# Redesigning a minibinder for a bacterial nucleotidyl transferase domain

The target is a bacterial polymerase nucleotidyl transferase domain-containing protein.

Target sequence: MAIFPFDTKRLIEICRQNDVSMIGVFGSVVRGEAVEQSDIDFLVEFAKRKSLLALVKLERELSAALGRKVDVVTEAAISPYLREGILNELQVIYEAR

Starting minibinder: SEEEELERYRREAEEYAEEGAGELSDDDPDIREAAERLLEKLLKYNGGFESPEERAAYIARQLLEYAENAEDPADRFIAARAALRNFDRYEQ

Backbone model:
Amino acid sequence: MAIFPFDTKRLIEICRQNDVSMIGVFGSVVRGEAVEQSDIDFLVEFAKRKSLLALVKLERELSAALGRKVDVVTEAAISPYLREGILNELQVIYEAR
Amino acid sequence: SEEEELERYRREAEEYAEEGAGELSDDDPDIREAAERLLEKLLKYNGGFESPEERAAYIARQLLEYAENAEDPADRFIAARAALRNFDRYEQ
């Protein structure tokens, strides 16, 4: 099991409560470049459409639970130039079903 | 051209923002935060373009597609406000 610098049980619980069908981490955390206060980059998929206000609320909930700032993005928000690299380094934490 | 695309996108963003302005406002701190966060994330995760013009046009297109497909008026307004912020940054 991958070791992350944050509490994955709490993260998974929040994801289940917010219609998240998949959440993975990428970026400096995965590449071993993160420092103690680095933001955590999450890629998410939702089981149903979510409002932008709900997305900001999810970021706030995750940040509060993990004690660090988080960025939550969907694949559509990632440029075609960066998408393959991000998907190749993605470490899935939770996937519904 | 990219200049013609950016001008078209600006007009569309203004129209969406005007449609929502009667009931929604960028002065609402939740609306303002959502628009700022949306643009910040798009700027962070949309690099690799050969020119600033290509990047600005791509981000504008993504935001306007989001606004067009949004069924929630708040999402449409937020995406439009993010697009207007994108144009302001590009032109400065």

Every structure here is a computed model, and every binding outcome is a prediction rather than a measurement.

## 1. Asp75 to Gly

Binder Asp75, in helix 4, rests against target Ser51 and Leu52 and hydrogen-bonds to the Leu52 backbone. Is the Gly mutant a tighter or looser binder?

Prediction: Looser, so the starting sequence remains the working design. Glycine only grazes Leu52, and the missing hydrogen bond probably matters.

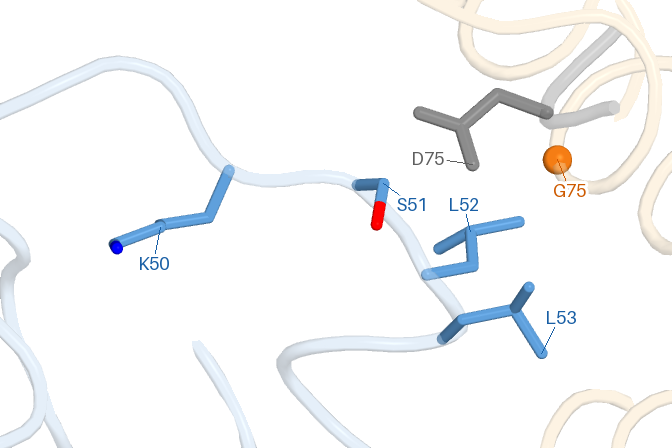
Asp75 to Gly near target Ser51 and Leu52, with the old side chain gray, the new orange and target residues blue. The close-ups each come from a single predicted structure, whose polar contacts are dashed; the text counts only contacts that most of the models share.

## 2. Tyr45 to His, Gly47 to Trp, Tyr66 to Met

In the binder's loop, Tyr45 contacts target Phe26, Val73 and Ile78 and hydrogen-bonds to Asp41. Its backbone and Gly47's bond to target Ser79, while helix 3's Tyr66 meets target Leu52. Do these substitutions improve recognition?

Prediction: No, recognition is about the same, and none is kept. His45 and Met66 preserve the packing and Trp47 reaches target Leu82. New contacts may offset the lost Ser79 bonds.

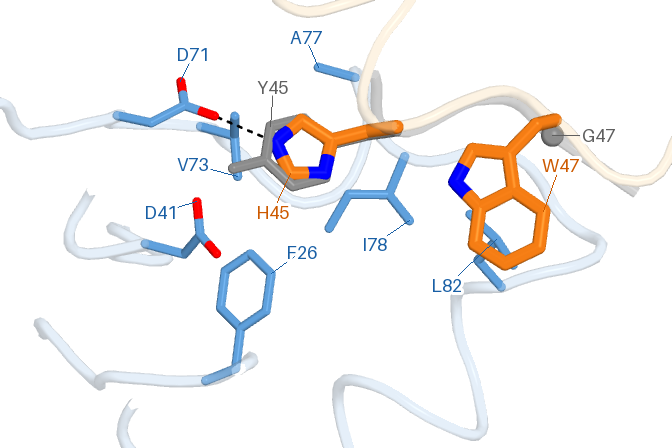
Tyr45 to His and Gly47 to Trp near target Phe26, Ile78 and Leu82.

## 3. Glu33 to Asn, Tyr45 to Val, Gln62 to Ile

Binder Glu33 touches target Val56 and pairs with Arg60, Tyr45 covers the target's Phe26 patch, and Gln62 brushes target Ala76. Is this mutant a stronger binder?

Prediction: No, weaker. Ile62 reaches target Ala77, but Asn33 loses the salt bridge and Val45 gives up target Val73 and Asp41. Either loss could contribute.

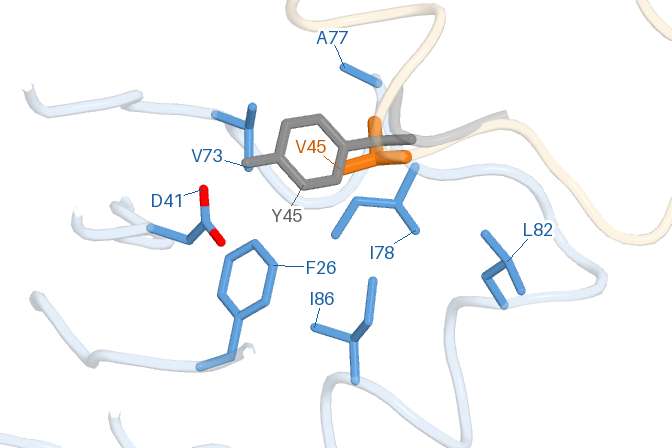
Tyr45 to Val near target Phe26, Val73 and Ile78.

## 4. Tyr58 to Trp

Binder Tyr58, in helix 3, lies against target Ser79 and Pro80. Does Trp make binding tighter or looser?

Prediction: Much tighter, and Trp58 joins the working design. It spans target Ala77, Ile78, Ser79 and Pro80. The larger ring probably buries more of this loop, outweighing the hydrogen bonds that binder Asn46 loses there.

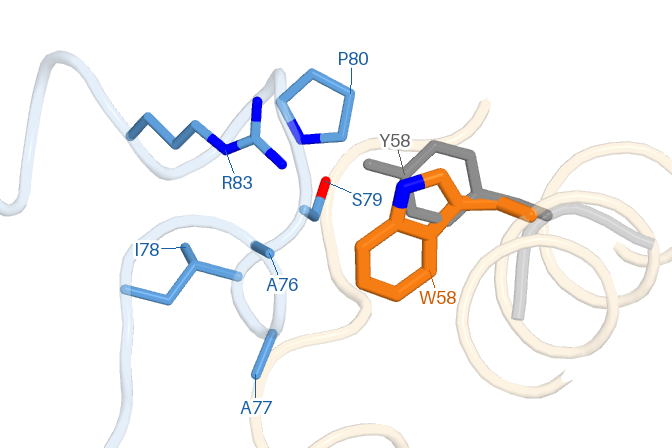
Tyr58 to Trp along target Ala77 through Pro80.

## 5. Phe49 to Leu

Phe49, in the binder's loop, sits against target Ser79 and Tyr81. Does Leu improve recognition?

Prediction: No, recognition worsens. Leucine keeps only Tyr81, and binder Glu54 loses its hydrogen bond to that residue. A flat ring seems to suit this surface better.

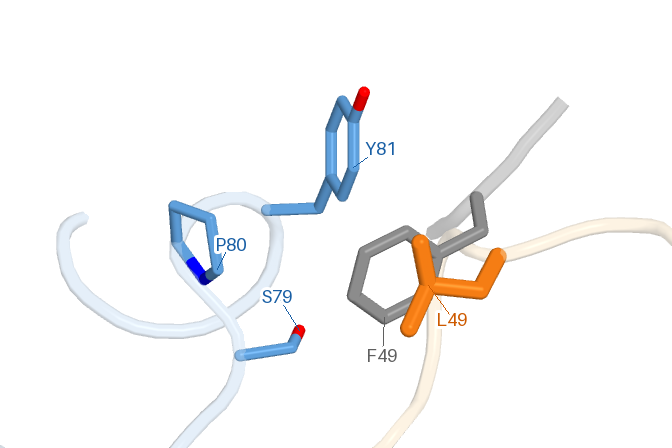
Phe49 to Leu beside target Ser79 and Tyr81.

## 6. Asp75 to Ala

Binder Asp75 holds target Ser51 and the Leu52 backbone. Is the Ala mutant a stronger binder?

Prediction: No, far weaker. Alanine merely brushes target Leu53. Like glycine, it has no side-chain oxygen to accept a hydrogen bond, which may explain both results.

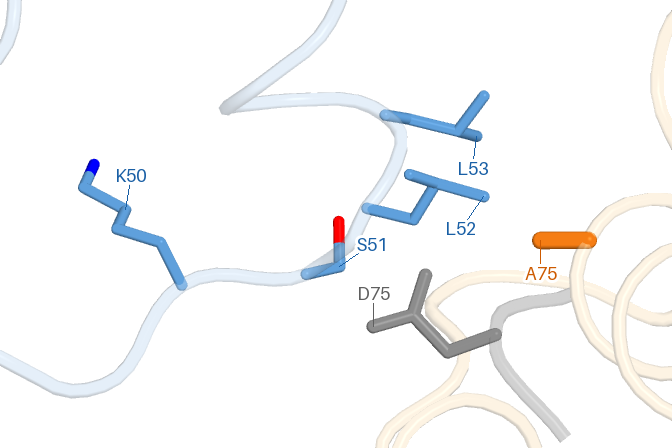
Asp75 to Ala near target Ser51, Leu52 and Leu53.

## 7. Leu42 to Met, Ile78 to Tyr, Ala79 to Met

Binder Leu42 contacts target Ala77. In helix 4, binder Ile78 meets target Leu52 and Leu53, and binder Ala79 grazes Leu52. Is this mutant tighter or looser?

Prediction: Looser. Met42 keeps Ala77 and Met79 settles against Leu52, but Tyr78 makes no lasting contact. Losing isoleucine's fit against the leucines is one possible cause.

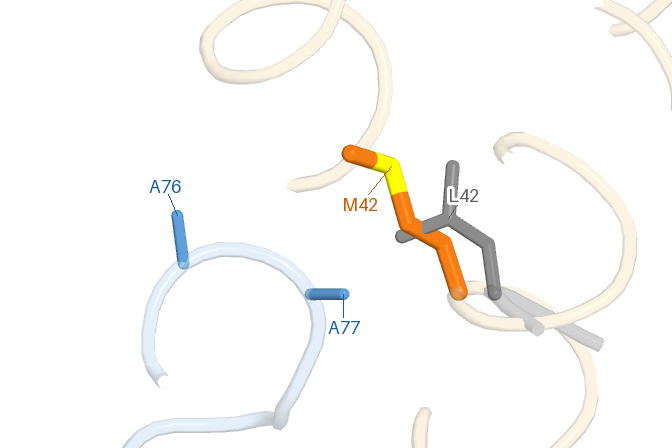
Leu42 to Met beside target Ala76 and Ala77.

## 8. Tyr45 to Val, Trp58 to Thr, Asn69 to Gln

Binder Tyr45 and Trp58 both engage target Ile78 and its surroundings, while Asn69 skims target Arg49. Do these substitutions improve recognition?

Prediction: No, recognition worsens sharply. None of the new residues holds a contact, and the binder shifts position. Removing both aromatic rings probably strips away central packing.

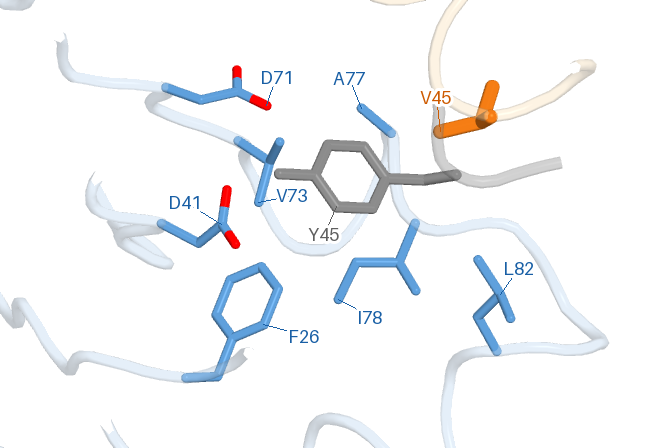
Tyr45 to Val near target Phe26, Asp41 and Ile78.

## 9. Gly47 to Ile

The backbone of binder Gly47 hydrogen-bonds to target Ser79. Is the Ile mutant a stronger binder?

Prediction: No, much weaker. Isoleucine reaches target Leu82, but that bond disappears and binder Trp58 loses most of its packing. A branched side chain may distort the loop.

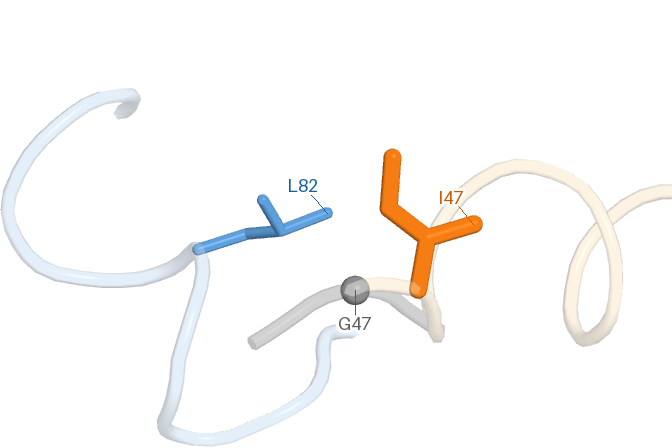
Gly47 to Ile beside target Leu82.

## 10. Gln62 to Leu

Binder Gln62, in helix 3, lightly touches target Ala76. Does Leu make binding tighter or looser?

Prediction: Far looser. Leucine touches Ala76 just as lightly, so local contacts do not explain the drop. Elsewhere, binder helix 2 loses contacts with target Val56, Arg60 and Val73.

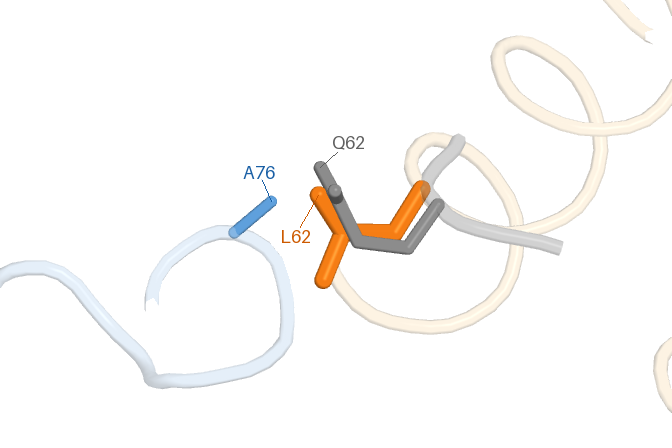
Gln62 to Leu beside target Ala76.

## 11. Asp30 to Asn, Lys44 to Val, Ala74 to Lys

In binder helix 2, Asp30 pairs with target Arg60, and Lys44 with target Asp41 and Asp71. Binder Ala74 has no stable partner. Does this mutant recognize the target better?

Prediction: No, far worse. None of the replacements engages the target, and binder Glu33 and Arg37 also lose salt bridges. Poorer charge pairing is the likely cost.

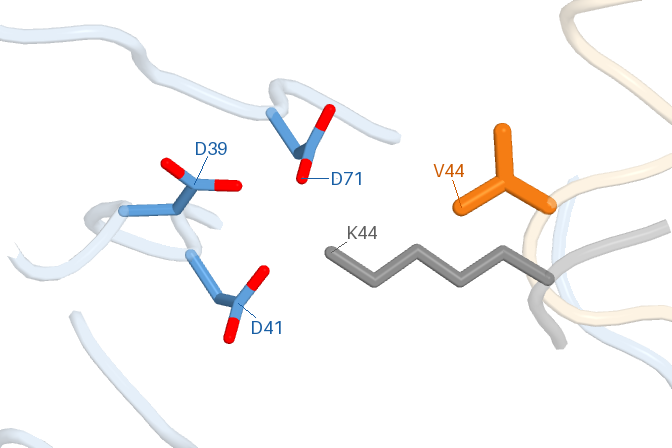
Lys44 to Val near target Asp39, Asp41 and Asp71.

## 12. Tyr66 to Arg

Binder Tyr66 leans on target Leu52. Is the Arg mutant a stronger binder?

Prediction: Yes, stronger, and Arg66 enters the working design. It keeps Leu52 and adds a hydrogen bond to the target's Lys50 backbone, which may help despite the nearby positive charge of target Arg49.

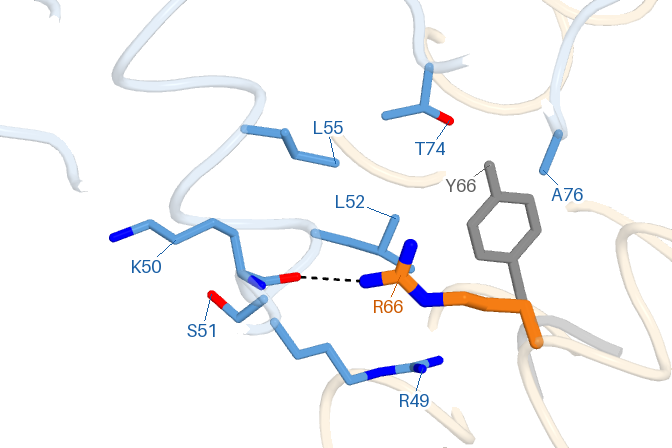
Tyr66 to Arg near target Arg49, Lys50 and Leu52.

## 13. Phe49 to Gln

The ring of binder Phe49 covers target Ser79 and Tyr81. Is the Gln mutant tighter or looser?

Prediction: Looser. Glutamine leaves Tyr81 and only skims Ser79. As with leucine, the likely cost is lost aromatic packing.

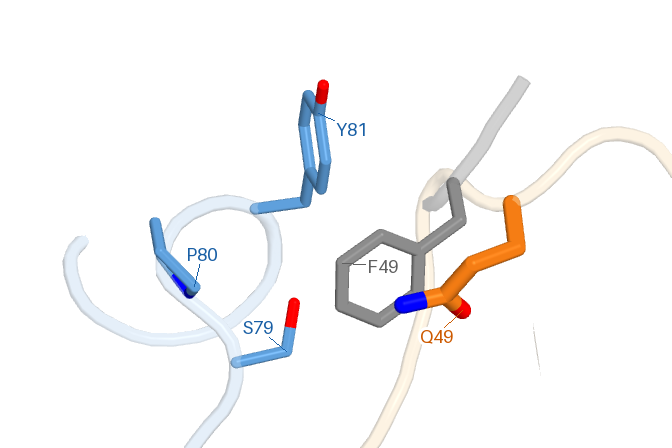
Phe49 to Gln beside target Ser79 and Tyr81.

## 14. Arg66 to Glu

Binder Arg66 touches target Leu52 and bonds to the Lys50 backbone, close to Arg49. Does reversing its charge improve recognition?

Prediction: No, recognition is essentially unchanged, and Arg66 stays. Glutamate retains Leu52 but sheds both the hydrogen bond and the like-charge contact, effects that may cancel.

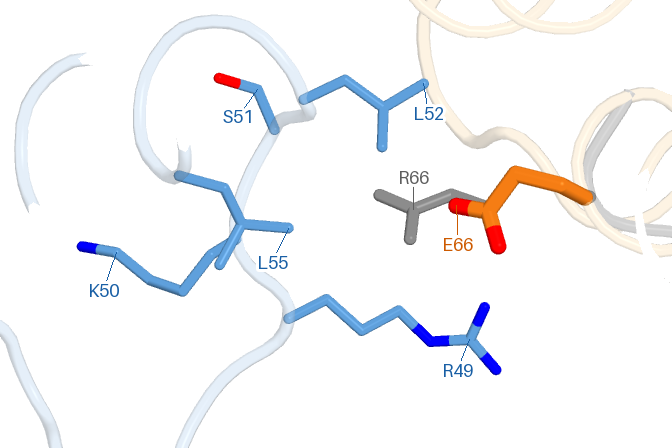
Arg66 to Glu near target Arg49, Lys50 and Leu52.

## 15. Trp58 to Tyr

Binder Trp58 stretches across target Ala77 through Pro80. Does restoring Tyr give a stronger binder?

Prediction: No, a much weaker one. Tyrosine hardly reaches Ser79 and Pro80, and binder Arg66 loses its hydrogen bond. This supports the idea that the larger ring's coverage matters.

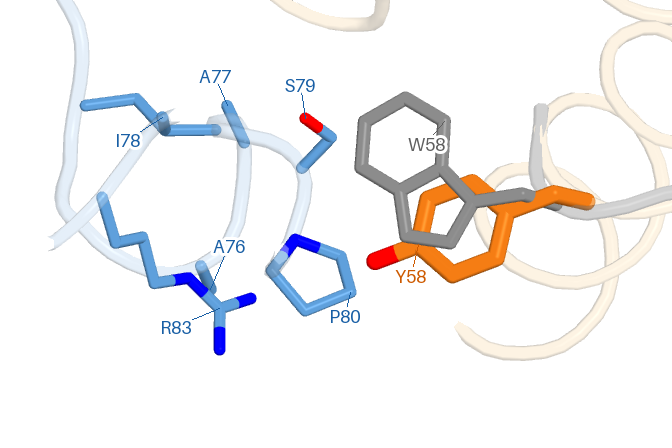
Trp58 to Tyr along target Ala77 through Pro80.

## 16. Ala34 to Val

Binder Ala34, in helix 2, makes glancing contact with target Leu52, Leu53 and Val56. Is the Val mutant tighter or looser?

Prediction: Much looser. Valine presses against those residues, yet binder Glu33 loses Val56. Crowding, or valine's poor fit in helices, may outweigh the added packing.

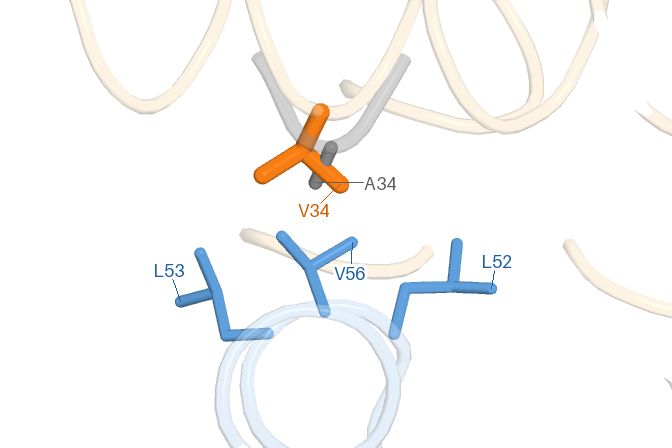
Ala34 to Val near target Leu52, Leu53 and Val56.

## 17. Arg37 to Asn

Binder Arg37, in helix 2, contacts target Val56 and pairs with Glu59 and Asp71, near the target's positive Lys69. Does Asn improve recognition?

Prediction: No, recognition is about the same, so Arg37 remains. Asparagine keeps Val56 and hydrogen-bonds to Glu59, while binder Lys41 picks up Asp71, perhaps compensating.

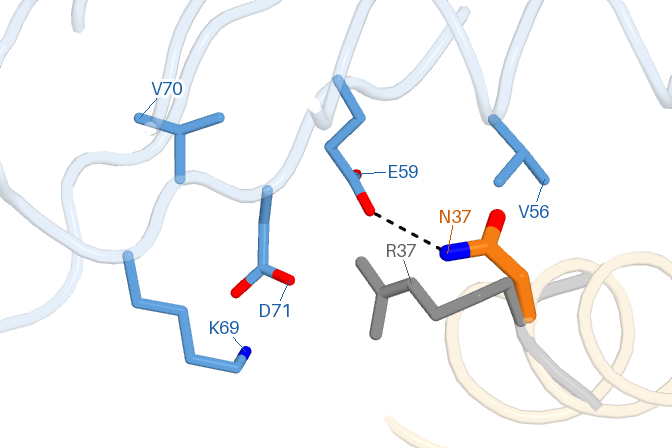
Arg37 to Asn near target Val56, Glu59 and Asp71.

## 18. Phe49 to Gln, Glu50 to Pro, Asn69 to Arg

Binder Phe49 meets target Ser79 and Tyr81, its neighbor Glu50 has no regular partner, and Asn69 grazes target Arg49. Is this mutant a stronger binder?

Prediction: No, far weaker. Gln49 touches Tyr81, but Pro50 and Arg69 hold no contacts, and binder Gly47 loses its Ser79 bond. Proline may compound the ring's loss by reshaping the loop.

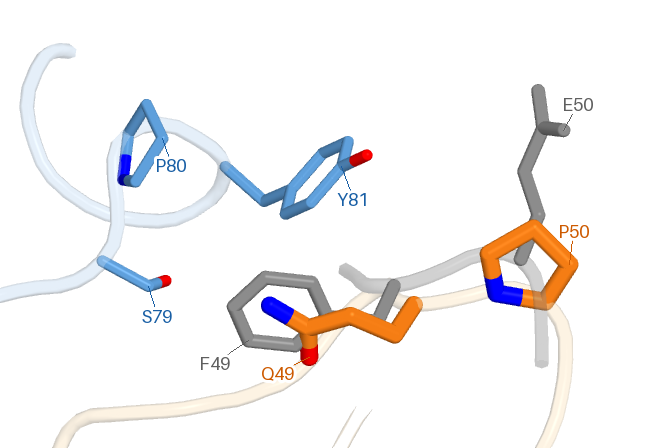
Phe49 to Gln and Glu50 to Pro near target Ser79 and Tyr81.

## 19. Leu38 to Arg, Tyr45 to Arg, Asn46 to Ser

Binder Leu38 contacts target Leu52, Tyr45 covers target Phe26, Val73 and Ile78 while bonding to Asp41, and Asn46 brushes target Ser79 and Leu82. Is this mutant tighter or looser?

Prediction: Tighter, and all three substitutions are kept. Both arginines preserve their predecessors' packing, Ser46 stays peripheral, and Arg45 forms salt bridges with target Asp41 and Asp71. That pairing plausibly helps, though no substitution here is tested alone.

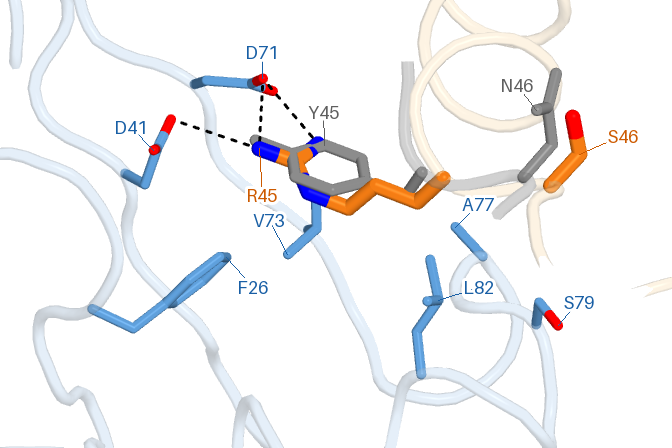
Tyr45 to Arg and Asn46 to Ser near target Phe26, Asp41, Asp71 and Ser79.

## What this target wants from a binder

The best design carries Arg38, Arg45, Ser46, Trp58 and Arg66, and is predicted to bind far better than the start.

Final sequence: SEEEELERYRREAEEYAEEGAGELSDDDPDIREAAERRLEKLLKRSGGFESPEERAAWIARQLLERAENAEDPADRFIAARAALRNFDRYEQ

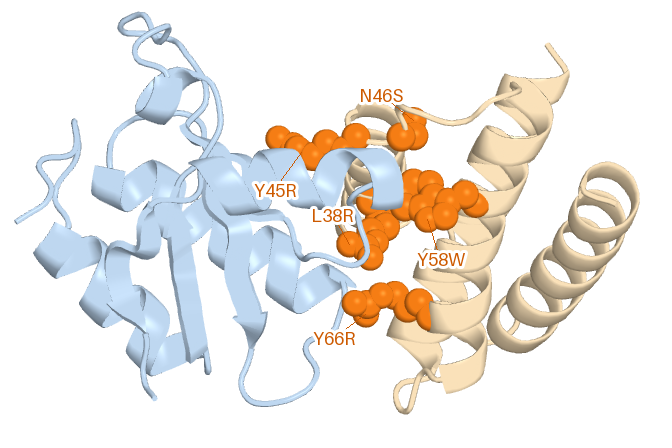
The final complex, with the target pale blue, the binder pale orange and the changed side chains as orange spheres.

The predictions favor aromatic coverage of the target from Ala77 to Tyr81. Tryptophan at binder position 58 is the clearest gain, and phenylalanine at 49 outperforms leucine and glutamine.

They also favor positive side chains at binder positions 41, 44 and 45, facing target Asp41, Glu59 and Asp71, although that evidence comes from contacts and combined substitutions. Position 45 appears to need both nonpolar bulk and a polar tip, while 37 tolerates neutral asparagine.

Around target Leu52, the models prefer a binder with a hydrogen-bonding aspartate at 75, a small alanine at 34 and probably isoleucine at 78. Arginine and glutamate serve about equally at 66.

The predictions argue against shrinking binder Trp58 or Asp75, stripping salt bridges from helix 2, or introducing Val34, Ile47 or Leu62. Extra hydrophobic contact is not enough by itself, and seems to help only when the main contacts around it survive.